A lysine at the end of a helix, flanked by a loop and a short strand, marks this site on a bacterial iron-only hydrogenase system regulator. The binder is an antibody Fv. Every structure and outcome here is computed, and none is measured.

Target: MKKIVILGIHITNIVKDAVIVQDILTKFGCSIKTRLGLHDIEEDYTQTKRLILLELSGDEDEMQKLENELLKIEGLEVQKMTF

Starting design: VH: EVQLVQSGAEVKKPGASVKVSCKASGYTIADYLMHWVRQAPGQGLEWIGGIKVNANFIKYRRKFQGRVTMTADTSTSTVYMELSSLRSEDTAVYYCTRMKYDNPYYYLFYWGQGTLVTVSS VL: DVQVTQSPSSLSASVGDRVTITCRSSQSIDDKFGLSKLSWYLHKPGKAPQLLIYGASNRASGVPDRFSGSGSGTDFTLTISSLQPEDFATYYCLQDWDYPYTFGQGTKVEIK

Numbering is sequential along each chain. Binder residues carry a VH or VL label, and unlabelled residues belong to the target. Each variant is compared with the working design, the best so far.

## VH A55S

Q: What does a hydroxyl do at this CDR-H2 position?

A: VH A55S is predicted to improve binding greatly and joins the working design. Serine keeps alanine's contact with Val78 and adds a hydrogen bond to its backbone, probably securing the loop against the target strand. Nearby, VH Asn54 gains a bond to the Gly75 backbone, while VH Asn56 loses one to Gln79. VL Asp31 also gains a salt bridge with Lys27.

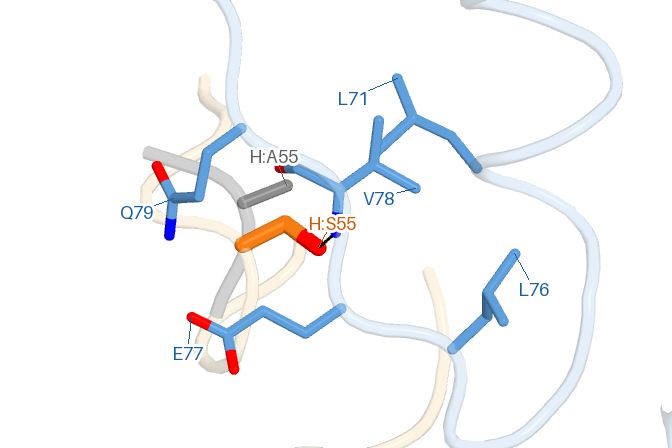
VH A55S beside Val78 and Gln79, with the old side chain gray, the new one orange and target residues blue. Each close-up shows one of several predicted models, with close polar atoms joined by dashes; a bond that most other predictions lack is treated as absent in the text.

## VL D96S

Q: Can serine stand in for aspartate in CDR-L3?

A: VL D96S badly underperforms in silico. The aspartate forms a salt bridge and a backbone hydrogen bond with Lys72. The variant cannot be placed reliably, so the missing charge is only an inferred cause.

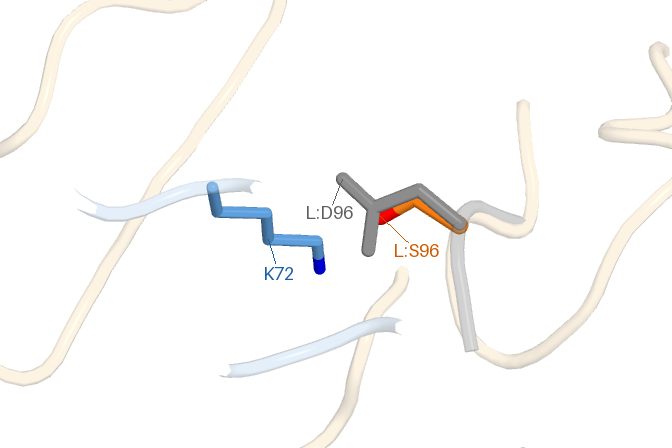
VL D96S overlaid on the earlier pose, beside Lys72.

## VH N103G

Q: What happens when this CDR-H3 side chain is removed?

A: VH N103G leaves predicted binding about level and is not kept. Neither residue touches the target consistently, and losing the bond from VH Asn54 to Gly75 has little apparent cost.

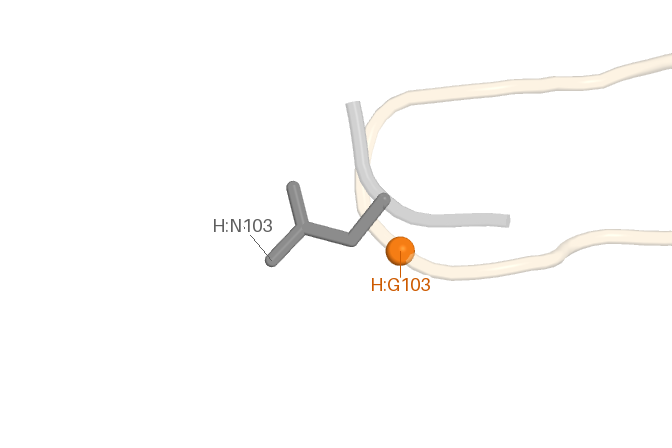
VH N103G, with no target residue close enough to draw.

## VL F33L

Q: How does leucine compare with an aromatic ring in CDR-L1?

A: VL F33L performs similarly in silico, so phenylalanine stays. Both rest against Lys27, suggesting that either hydrophobic shape serves.

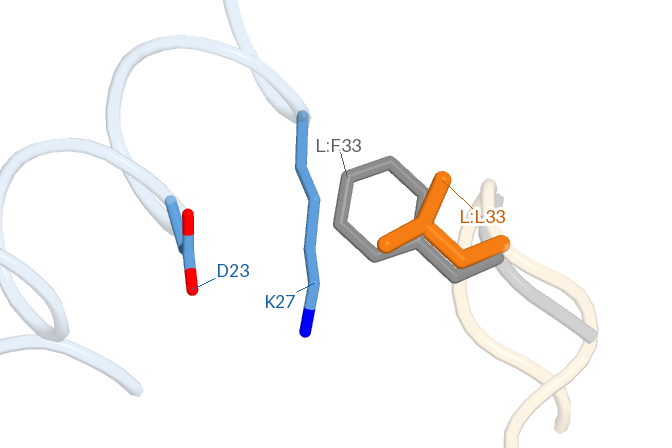
VL F33L near Asp23 and Lys27.

## VH K52M

Q: What follows from a long, neutral replacement in CDR-H2?

A: VH K52M is predicted to impair binding severely. Lysine donates hydrogen bonds to the backbones of Leu71, Ile73 and Leu76, where the helix turns into a loop. Methionine has no such donor, which may explain why no dependable pose emerges.

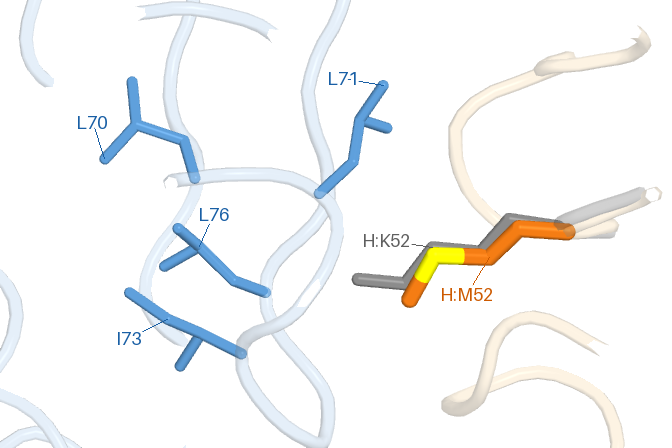
VH K52M overlaid on the earlier pose, with Leu71, Ile73 and Leu76.

## VH Y101Q

Q: How does an amide fare in place of this CDR-H3 ring?

A: With VH Y101Q the modelled interface improves, and the replacement is carried forward. Tyrosine leans on Ile20, whereas glutamine lies along Ile73 and Glu74, hydrogen bonding with the latter through both backbone and side chain. An amide seems well matched to this loop's polar groups.

Elsewhere, VH Arg98 gains a salt bridge with Glu74, VH Asn56 regains Gln79 and VH Asn103 reaches Ile20, while VL Asp31 lets go of Lys27.

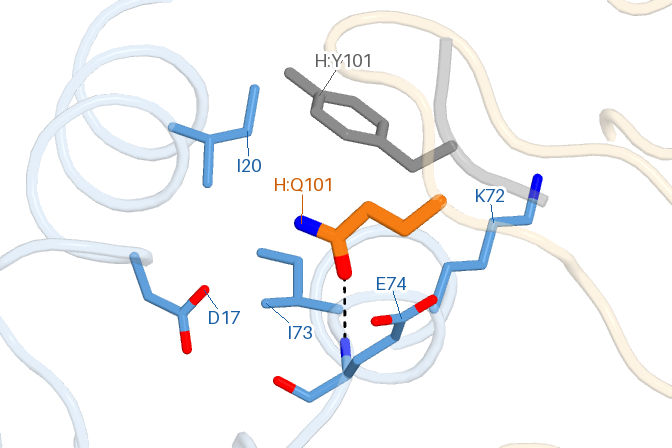
VH Y101Q among Ile20, Ile73 and Glu74.

## VL W97E

Q: What does an acid do at this CDR-L3 position?

A: VL W97E makes no clear difference to predicted binding and is set aside. Tryptophan's contacts with Lys65 and Glu69 vanish, as does the salt bridge from VL Asp98 to Lys65, and glutamate sits near the similarly charged Glu69. The contacts do not explain this tolerance.

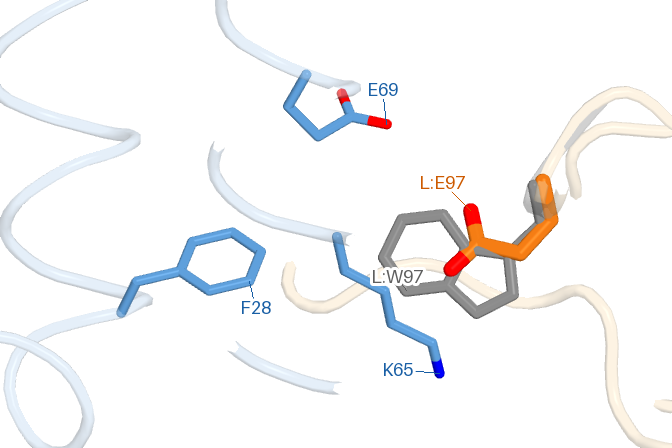
VL W97E near Lys65 and Glu69.

## VH N103M

Q: Does a hydrophobic side chain change matters here in CDR-H3?

A: The modelled interface holds steady with VH N103M, which is not adopted. Methionine simply takes over asparagine's contact with Ile20.

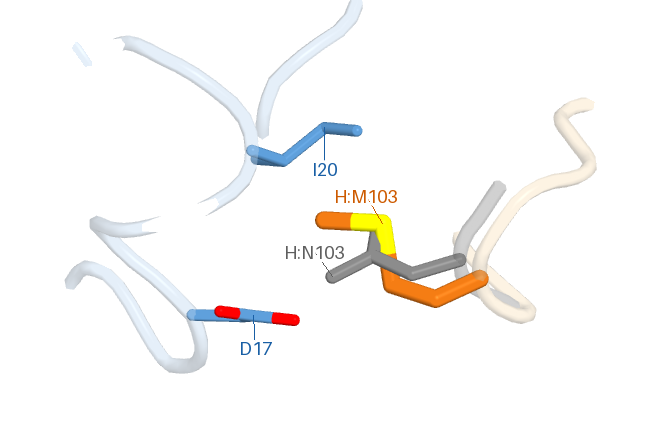
VH N103M near Asp17 and Ile20.

## VL Y101K

Q: What comes of adding a positive charge to CDR-L3?

A: VL Y101K is predicted to diminish binding sharply. Tyrosine only grazes Lys72, yet the variant has no trustworthy pose. Charge repulsion is possible, as is loss of the ring's structural support.

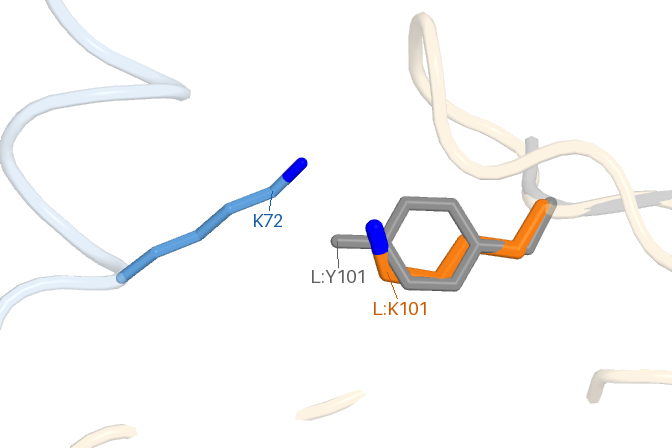
VL Y101K overlaid on the earlier pose, beside Lys72.

## VH S55T

Q: What does an extra methyl group do in CDR-H2?

A: The modelled interface deteriorates markedly with VH S55T, so serine stays. Threonine keeps the Val78 backbone bond and also touches Leu71, but the bonds from VH Asn54 to Gly75 and VH Asn56 to Gln79 disappear. The branched side chain may nudge the loop out of place, and a new bond from VH Gln101 to Asp17 does not compensate.

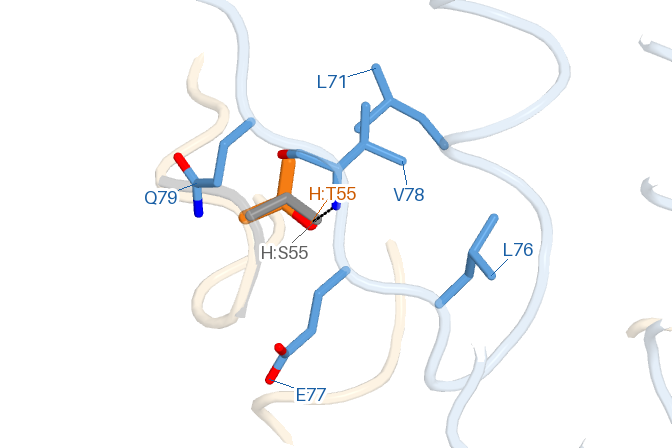
VH S55T beside Leu71, Val78 and Gln79.

## VL W97Q

Q: How does a neutral amide compare with tryptophan in CDR-L3?

A: VL W97Q roughly matches the working design in silico and is not retained. Glutamine just brushes Lys65, giving up the Glu69 contact, and VL Asp98 again loses its salt bridge. These contacts appear dispensable.

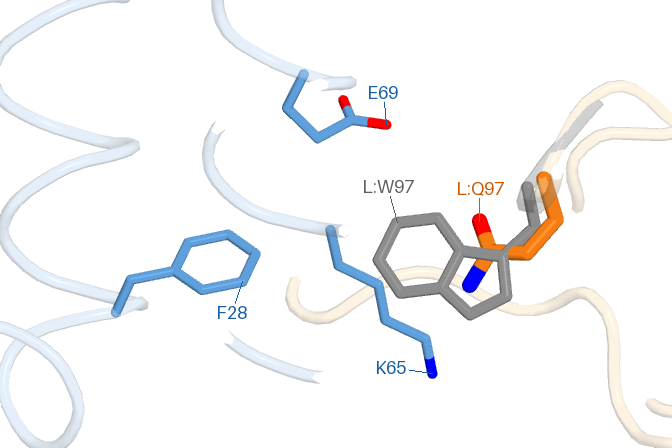
VL W97Q near Lys65 and Glu69.

## VH Y106K

Q: Can lysine take the place of this CDR-H3 tyrosine?

A: VH Y106K underperforms by a wide margin in silico. The ring lies against Lys72 and Ile73, and the variant's placement is uncertain. Lysine plausibly removes a broad packing surface while bringing like charges together.

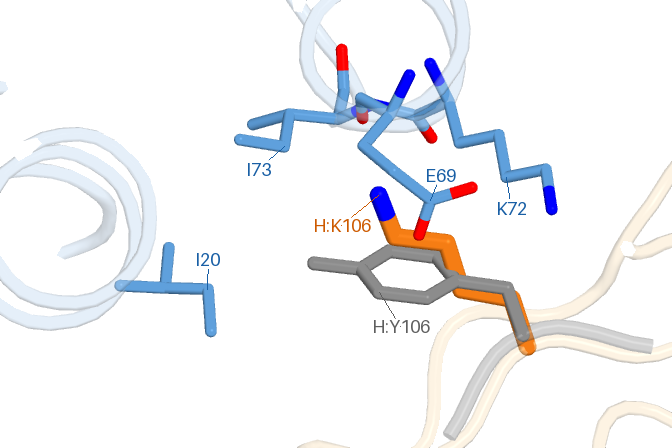
VH Y106K overlaid on the earlier pose, with Lys72 and Ile73.

## VH P104Y

Q: What happens when a CDR-H3 proline becomes aromatic?

A: VH P104Y is predicted to boost binding and enters the working design. Proline makes no lasting contact, whereas tyrosine settles against Ile20 and Asp23 and hydrogen bonds to Asp23. A ring tipped with a hydroxyl seems to suit this partly hydrophobic, partly acidic helix face. VH Asn103 gives up its own contact with Ile20.

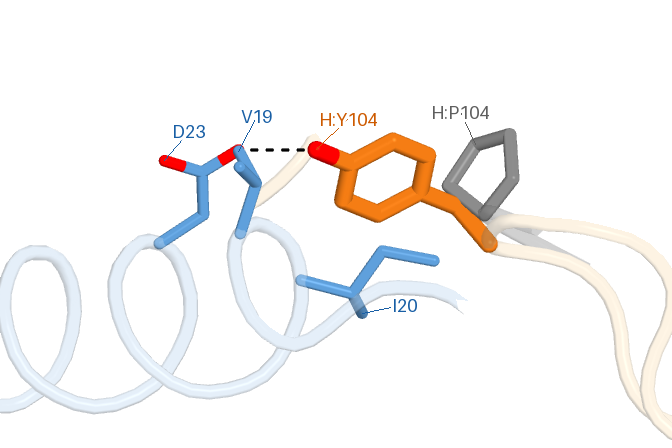
VH P104Y beside Val19, Ile20 and Asp23.

## VH Q101L

Q: How does a nonpolar residue of similar size fare in CDR-H3?

A: VH Q101L is predicted to impair binding greatly. Leucine only skims Ile20 and Glu74, losing glutamine's hydrogen bonds. The links from VH Arg98 to Glu74 and VH Asn56 to Gln79 also go. Together with the tyrosine comparison, this suggests that the amide matters more than bulk.

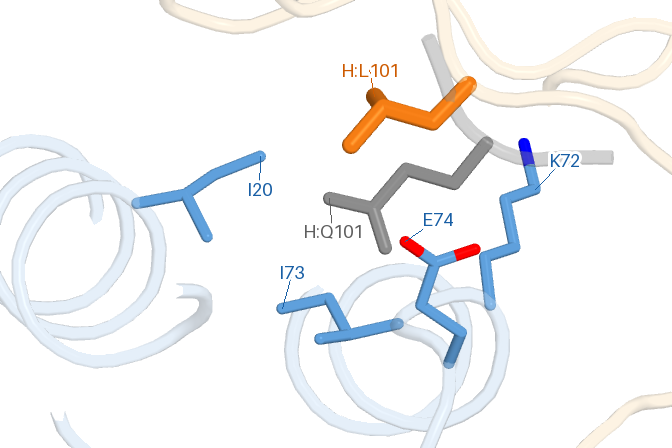
VH Q101L among Ile20, Ile73 and Glu74.

## VL Y101D

Q: What does a negative charge do in place of this CDR-L3 ring?

A: With VL Y101D the modelled interface deteriorates severely. Tyrosine's light touch on Lys72 is lost and the binder shifts, separating Lys72 from VH Leu33 and breaking its salt bridge with VL Asp96. Since both charges fare poorly, the ring probably supports the surroundings of Lys72.

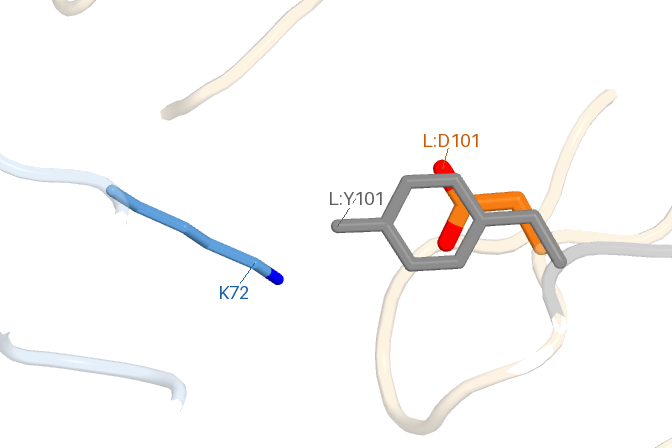
VL Y101D near Lys72.

## VH N56T

Q: Can a hydroxyl do the work of this CDR-H2 amide?

A: Predicted binding is essentially unchanged by VH N56T, and asparagine stays. Either side chain hydrogen bonds to Gln79.

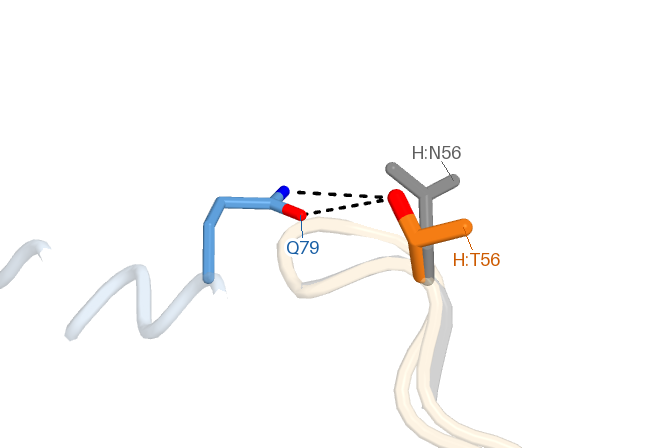
VH N56T beside Gln79.

## VH D31S

Q: What follows from removing a charge in CDR-H1?

A: VH D31S comes out about even in silico and is not kept. Both residues touch Gly75 and bond to it backbone to backbone, which needs no charged side chain. VH Asn54 loses its Gly75 bond, again with little effect.

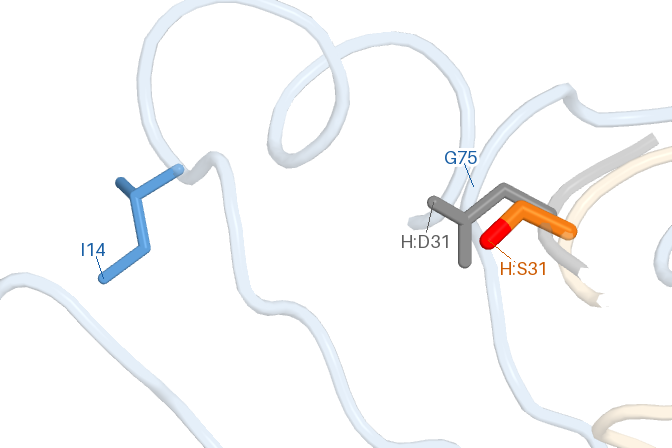
VH D31S near Ile14 and Gly75.

## The resulting design

The best design carries VH A55S+Y101Q+P104Y. It far outperforms the starting design in silico, and its interface is predicted with confidence.

Final design: VH: EVQLVQSGAEVKKPGASVKVSCKASGYTIADYLMHWVRQAPGQGLEWIGGIKVNSNFIKYRRKFQGRVTMTADTSTSTVYMELSSLRSEDTAVYYCTRMKQDNYYYYLFYWGQGTLVTVSS VL: DVQVTQSPSSLSASVGDRVTITCRSSQSIDDKFGLSKLSWYLHKPGKAPQLLIYGASNRASGVPDRFSGSGSGTDFTLTISSLQPEDFATYYCLQDWDYPYTFGQGTKVEIK

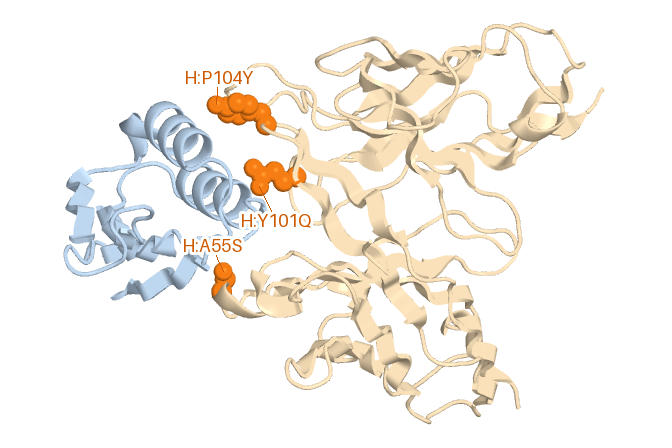
The whole final complex, with the target pale blue, the binder pale orange and side chains that differ from the start as orange spheres.

## What this target wants

The predictions favor enclosing Lys72 with an acid, VL Asp96, and aromatic rings, VH Tyr106 and VL Tyr101. Along the adjoining loop and strand, they favor side chains that hydrogen bond to the target backbone: the amine of VH Lys52, the amide of VH Gln101 and the small hydroxyl of VH Ser55. VH Tyr104 extends the interface over Ile20 and Asp23.

VH positions 31, 56 and 103 and VL positions 33 and 97 tolerate the replacements tried, without clear gain. The models argue against nonpolar replacements at VH 52 or 101, branching at VH 55, removing the acid at VL 96, and trading the rings at VH 106 or VL 101 for charged side chains.